# Substitutions in a minibinder against a Salmonella enterica type 1 fimbrial protein

Target, the type 1 fimbrial protein or one domain of it: MKKGLYILPPLAGLMMAGTSFMASAANDLTMKATLSDATCVMTGLDQTVNFQLDKTTFPGKYKVWDFKKLTITANECPSNVAKIKITPTYTPYYSAISNTGTLGTNAAIALTTAEPVIGRTSPDNWQSDKYEEQSIVNQTAKLDYYVYLVPATESVVDGTIEGSVQFAVDFE

Starting minibinder, 79 residues: MRVVLRYPDEPEVEEIIVEDAEGGVVVEVRYADGSRRRKFIPDESPGAYYLIALPRLPERAIDDALAVMAEMKRRRAAQ

The site was made mostly of target loops, with a few strand residues. It offered aromatic side chains at Y62, Y93 and Y94 and small nonpolar ones at A108, V150 and A152. Target K61 and K63 supplied positive charge, while the loop from T121 to N125 presented hydrogen-bonding groups and the acidic D124.

The starting binder met the nonpolar surface mainly through helix 1, and the loop after that helix ran along target S122 to D124. Helix 2 faced target K61 to K63, and strand 4 reached target D124.

Each mutant was compared with the incumbent, the best design up to that point. All structures and binding effects described here, however plausible, were computed rather than measured.

## I52R

The substitution put arginine in place of binder I52, a helix 1 residue that lay against target Y62, V150 and A152 and made a backbone hydrogen bond to target S122. The mutant ranked far worse than the starting design.

It could not be placed reliably on the target. The likely cause was a charge forced into a nonpolar patch, where arginine would shed water without gaining a suitable partner.

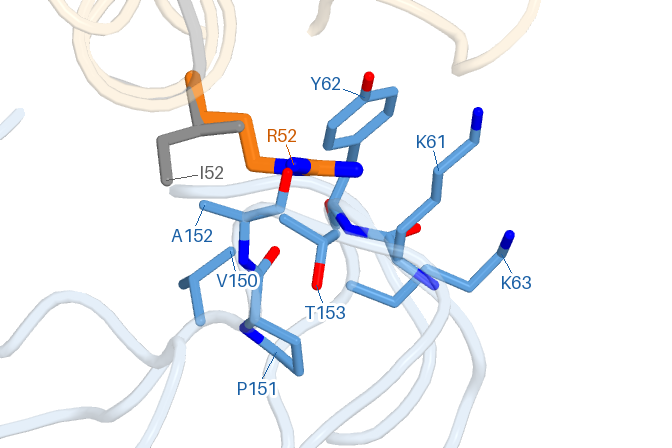
Binder I52R laid onto the earlier pose, with the old side chain gray, the new one orange, and target residues including Y62, V150 and A152 blue. These views use one predicted model apiece and draw its polar contacts as dashes; the text follows the consensus of the predictions, so the two can differ.

## Y50R

Binder Y50, also in helix 1, rested against target Y94 and was changed to arginine. This mutant was inferior by the score and was dropped.

No dependable binding pose emerged. Arginine can stack on an aromatic ring, but the result suggested that an uncharged side chain suited target Y94 better.

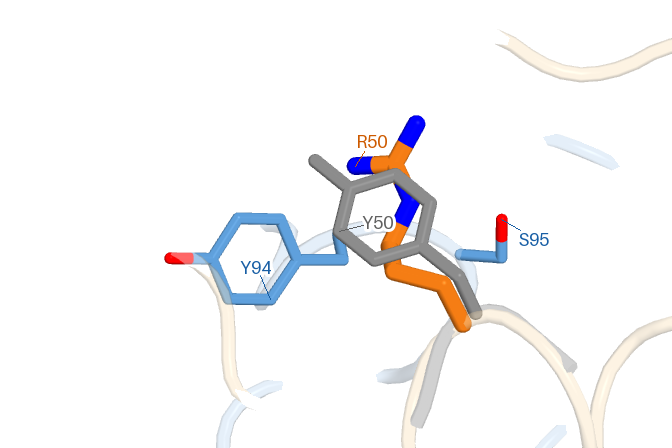
Binder Y50R with target Y94 and S95.

## P46I

In the loop before helix 1, binder P46 also touched target Y94. With isoleucine there, the design ranked worse than the incumbent.

The complex was too uncertain to yield new contacts. Proline restricts the backbone and may have helped shape the entry to the helix, or the branched isoleucine may simply have been too bulky.

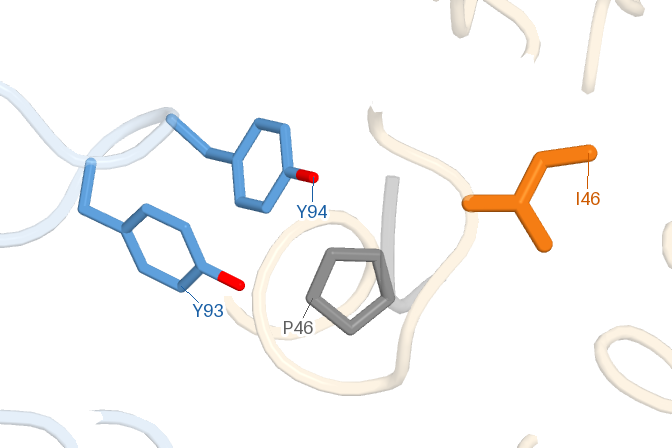
Binder P46I beside target Y93 and Y94.

## E59K

Binder E59 in helix 2 lay against target K61 and Y62 and formed a salt bridge with target K63, but it also sat near the like-charged target E154. Reversing its charge with lysine made the design inferior by the score.

The prediction settled on no clear pose. Any relief near target E154 was probably outweighed by losing the salt bridge and bringing a positive charge toward the target's lysines.

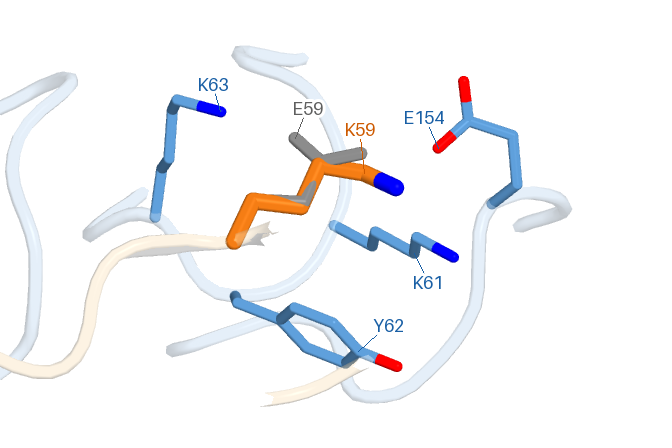
Binder E59K laid onto the earlier pose, with target K61, Y62, K63 and E154.

## Y49N

Asparagine replaced binder Y49, which reached from helix 1 to target Y93, Y94, A108 and A152. Against the incumbent, the mutant ranked far worse.

Its position on the target was left unresolved. A short, polar amide presumably could not cover the broad nonpolar surface that the ring had occupied.

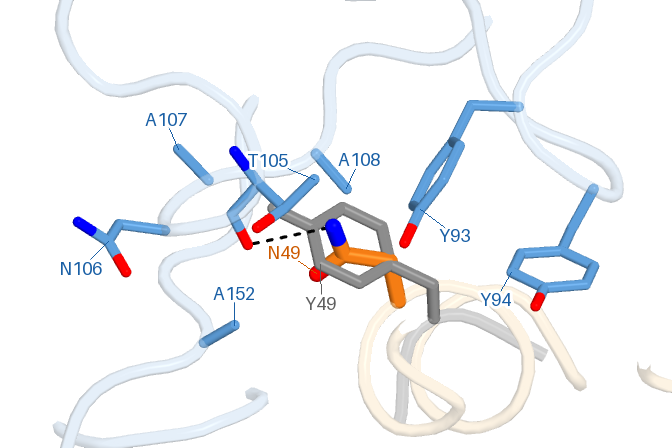
Binder Y49N among target Y93, Y94, A108 and A152.

## P55N/L57S/L66K

These substitutions made three nonpolar binder residues polar. In the loop after helix 1, P55 lay on target P123 and D124, and L57 grazed target T121. L66 in helix 2 had only marginal contact with target Y62. The combination was far inferior by the score, and the starting design remained the incumbent.

There was no trustworthy pose to inspect. Losing the proline's packing and rigidity was one plausible cause, but the leucines may have supported the binder's own fold, and the effects could not be separated.

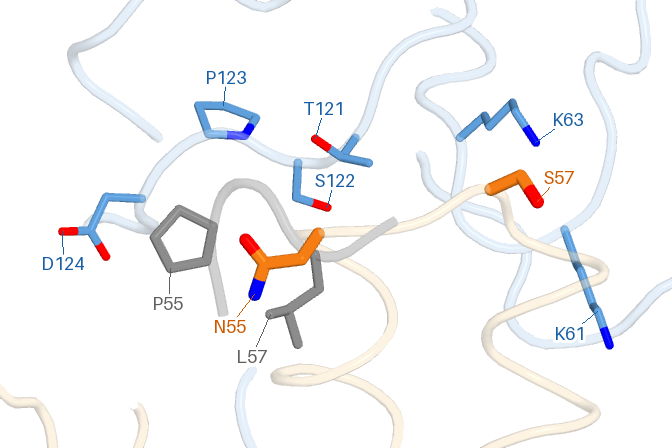
Binder P55N and L57S laid onto the earlier pose, near target T121, S122, P123 and D124.

## R56Y

Binder R56, in the same loop, engaged the target through a backbone-to-backbone hydrogen bond with S122. When it became tyrosine, the mutant ranked far better and took over as the incumbent.

Y56 kept that bond and added packing against target P123. Elsewhere, binder K39 gained a hydrogen bond to target S95, the backbone of binder L57 gained one to target T121, and binder E59 was no longer close to target E154. Aromatic rings stack well on proline, and this contact may have steadied the loop and helped the neighboring bonds form.

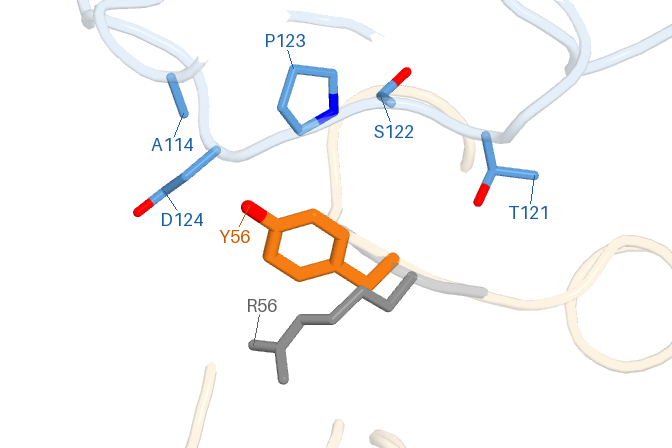
Binder R56Y with target A114, T121, S122, P123 and D124.

## A53V

Binder A53 in helix 1, which only brushed target S95 and N125, was enlarged to valine. The mutant was superior by the score, so A53V was carried forward with R56Y.

V53 packed against target S95 and made backbone hydrogen bonds to target S122 and N125. Binder Y49 gained contact with target A96, while binder I52 lost its backbone bond to target S122. The extra methyl groups probably filled spare room and slightly reseated the helix.

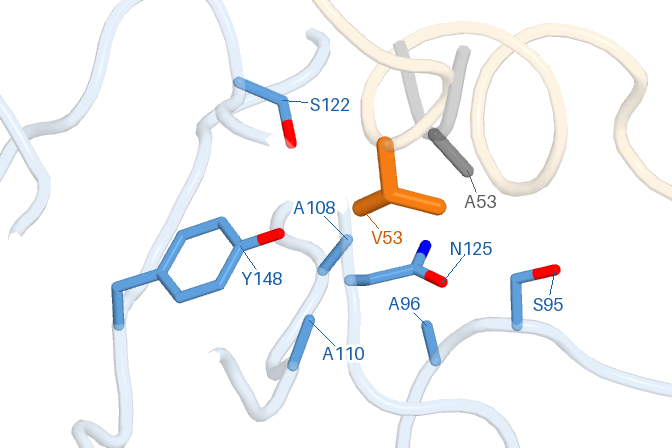
Binder A53V near target S95, A96, S122 and N125.

## K39R

Binder K39 on strand 4, now hydrogen-bonded to target S95, was exchanged for arginine. The mutant ranked about level with the incumbent and was not retained.

R39 also bonded to target S95. Both side chains are long, positive hydrogen-bond donors, and they appeared interchangeable in this setting.

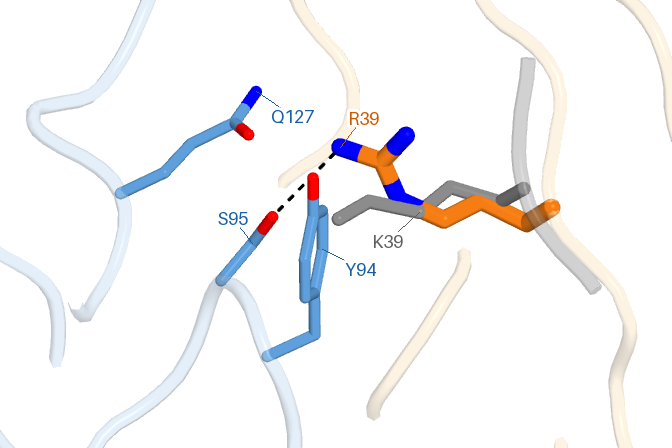
Binder K39R with target Y94, S95 and Q127.

## P46A/Y50F/L54I

In the incumbent, binder P46 touched target T105, and binder Y50 lay on target Y94 while hydrogen-bonding to the backbone of target Y93. The binder's loop residue L54 skimmed target S122. Substituting all three left the ranking essentially unchanged, and the incumbent stayed.

A46 still met target T105, F50 packed against target Y93 and Y94 without the hydrogen bond, and I54 made no lasting target contact. Binder A48 gained contact with target Y62, and binder I52 and V53 gained backbone bonds to target S122 and S95, respectively. In exchange, binder Y49 lost its packing on target A96, V53 its packing on target S95, and L57 its bond to target T121. The gains and losses may have cancelled.

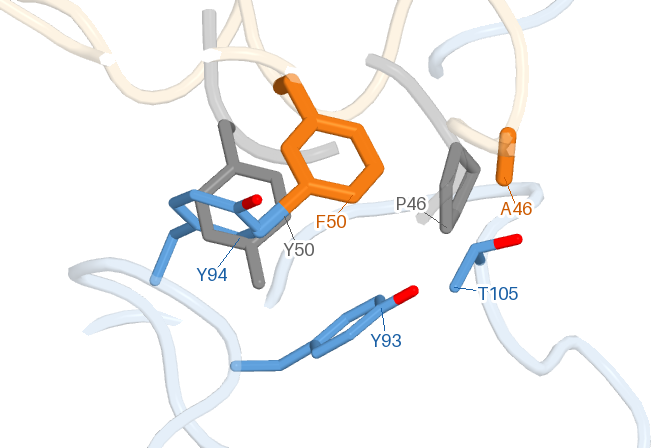
Binder Y50F and P46A with target Y93, Y94 and T105.

## K39R/Y49F/Y50M

K39R, at the binder residue bonded to target S95, was combined with substitutions of two helix 1 tyrosines. Binder Y49 had touched target Y94, A96, T105, A107 and A108 and bonded to the backbone of target I97. Binder Y50 had touched target Y94 and bonded to the backbone of target Y93. The mutant ranked better, and all three substitutions entered the incumbent.

R39 and M50 both lay against target Y94, while F49 contacted target Y93, A96, T105, A107 and A108. The old residues' hydrogen bonds were gone. Binder I52 regained its backbone bond to target S122, and binder V53 traded packing on target S95 for a backbone bond to it.

Nonpolar fit seemed to matter more here than the tyrosine hydroxyls. No single substitution could be credited, although K39R alone had made no appreciable difference.

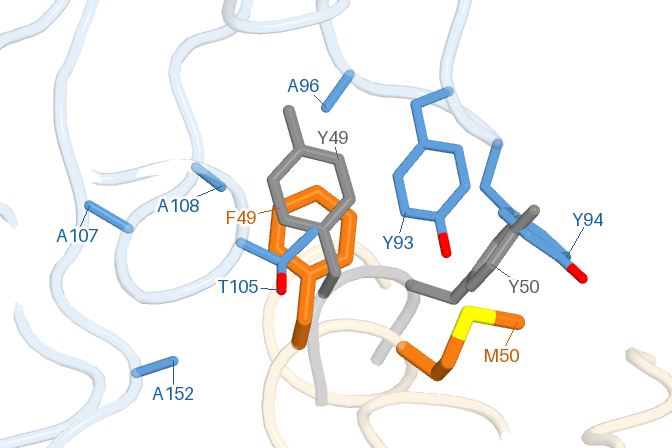
Binder Y49F and Y50M among target Y93, Y94, A96, T105, A107 and A108.

## R37F

Phenylalanine replaced binder R37, the strand 4 residue that formed a salt bridge with target D124. By the score, the result was far inferior to the incumbent.

The modelled complex became unreliable. A phenyl ring offers neither charge nor hydrogen-bond donors to a carboxylate, so losing the salt bridge was the likeliest explanation.

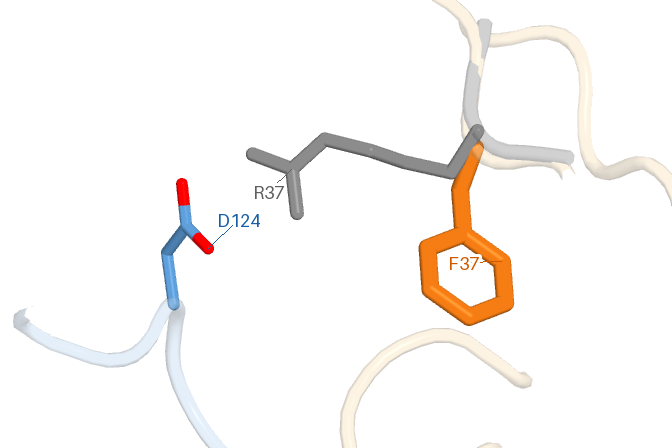
Binder R37F laid onto the earlier pose, with target D124.

## E59K in the updated incumbent

The charge reversal was repeated in a background where binder E59 still touched target K61 and Y62 and paired with target K63, but no longer lay close to target E154. This time the mutant ranked far worse.

Again no pose could be trusted. The loss in both backgrounds supported the inference that the target's lysines favored an acidic partner.

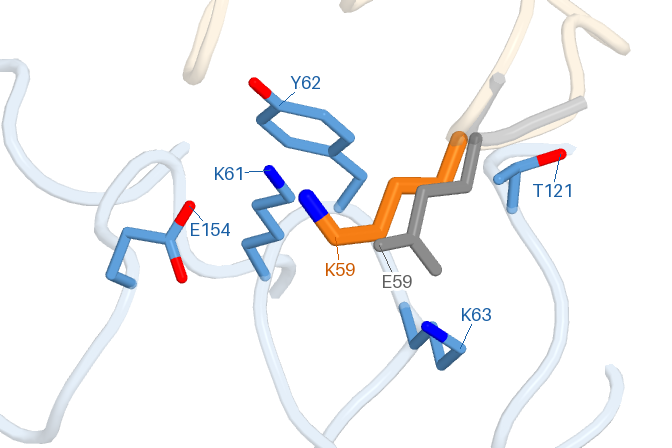
Binder E59K laid onto the earlier pose, near target K61, Y62, K63, T121 and E154.

## Y56F/E59I/L66I

Binder Y56 had rested on target P123 and shared a backbone bond with target S122. In helix 2, binder E59 had engaged target K61, Y62 and K63, and L66 had scarcely reached target Y62. The triple mutant ranked far worse and was discarded.

Its binding geometry was uncertain. E59I was the leading suspect because it removed the charge that paired with target K63, whereas the other substitutions were conservative. None was tested alone, however.

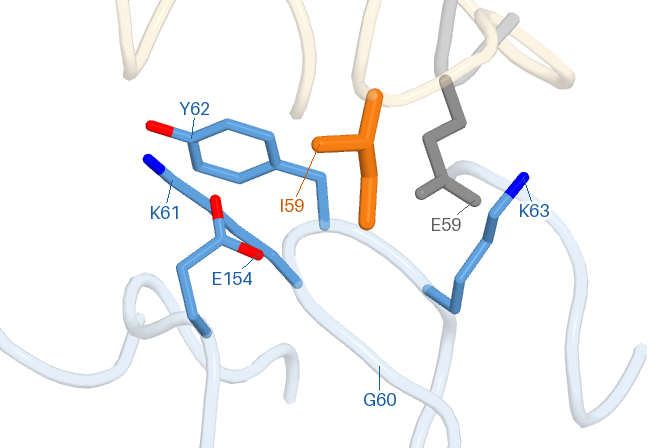
Binder E59I with target K61, Y62, K63 and E154.

## Y31R/F49M/M50I

Binder Y31 on strand 3 had no persistent target contact. Binder F49 lay against target Y93, A96, T105, A107 and A108, and M50 against target Y94. Replacing the three gave a design that was far inferior by the score.

R31 still made no stable contact, M49 kept the ring's partners except target A96, and I50 stayed on target Y94. Binder R39 lost its packing on target Y94, and binder Y56 gained packing on target S122. These modest changes did not explain so large a drop. A looser fit at 49, a β-branched residue in the helix at 50, or a disturbed fold around 31 could each have contributed.

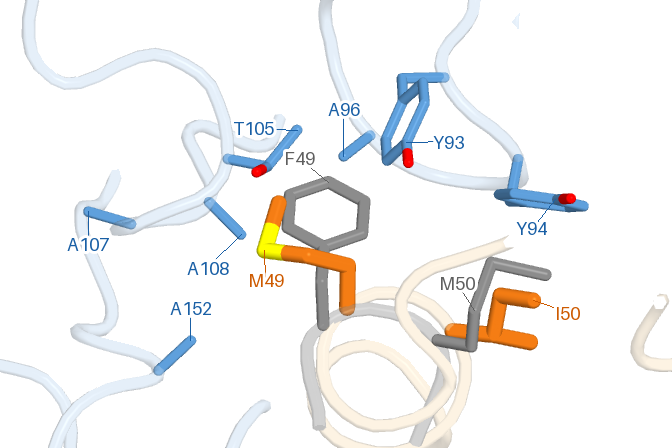
Binder F49M and M50I among target Y93, Y94, A96, T105, A107 and A108.

## Y56A

Binder Y56, with its packing on target P123 and its backbone bond to target S122, was cut back to alanine. The mutant ranked far worse, leaving the incumbent in place.

No convincing pose was found. Alanine could in principle make the same backbone bond, so the loss pointed to the value of the side chain, in agreement with R56Y.

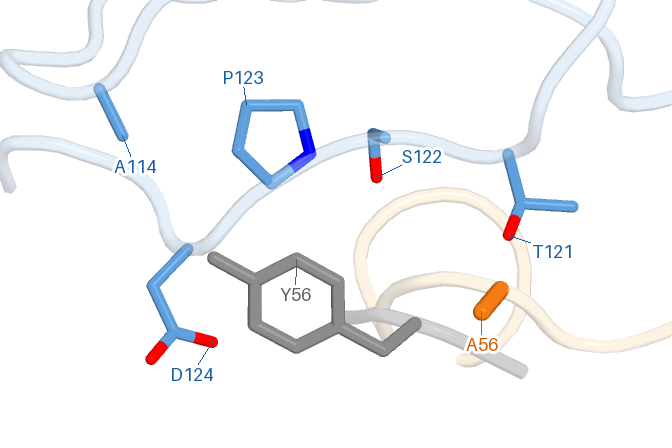
Binder Y56A with target A114, T121, S122, P123 and D124.

## K39R/Y49F/Y50M/A53V/R56Y

The best design overall carried these five substitutions. It ranked far better than the start, and its interface was predicted with confidence.

Its sequence: MRVVLRYPDEPEVEEIIVEDAEGGVVVEVRYADGSRRRRFIPDESPGAFMLIVLPYLPERAIDDALAVMAEMKRRRAAQ

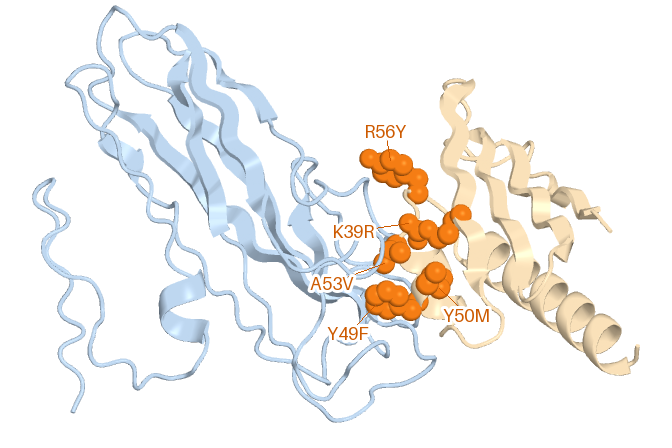
The whole final complex, with the target pale blue, the binder pale orange and the side chains of K39R/Y49F/Y50M/A53V/R56Y as orange spheres.

## What the target wanted from a binder

The predictions favored a nonpolar face on binder helix 1. This meant an aromatic ring at 49 against target Y93, A96, T105, A107 and A108, and isoleucine at 52 against target Y62, A108, V150 and A152. Valine was preferred to alanine at 53. Binder position 50, on target Y94, appeared to accept tyrosine, phenylalanine or methionine, though the last two were seen only in combinations.

In the following binder loop, tyrosine at 56 gave the largest predicted gain, pairing a ring on target P123 with a backbone bond to target S122. Around this core, the predictions favored complementary charges: binder R37 for target D124 and binder E59 for target K63. Binder D63 paired with target K61 and binder I62 lay on target Y62, but neither was varied.

The substitutions to avoid, by these predictions, were arginine at binder 50 or 52, a small side chain at 49 or 56, isoleucine at 46, phenylalanine at 37 and a positive charge at 59. Making 55, 57 and 66 polar together was also disfavored, as were Y56F/E59I/L66I and Y31R/F49M/M50I.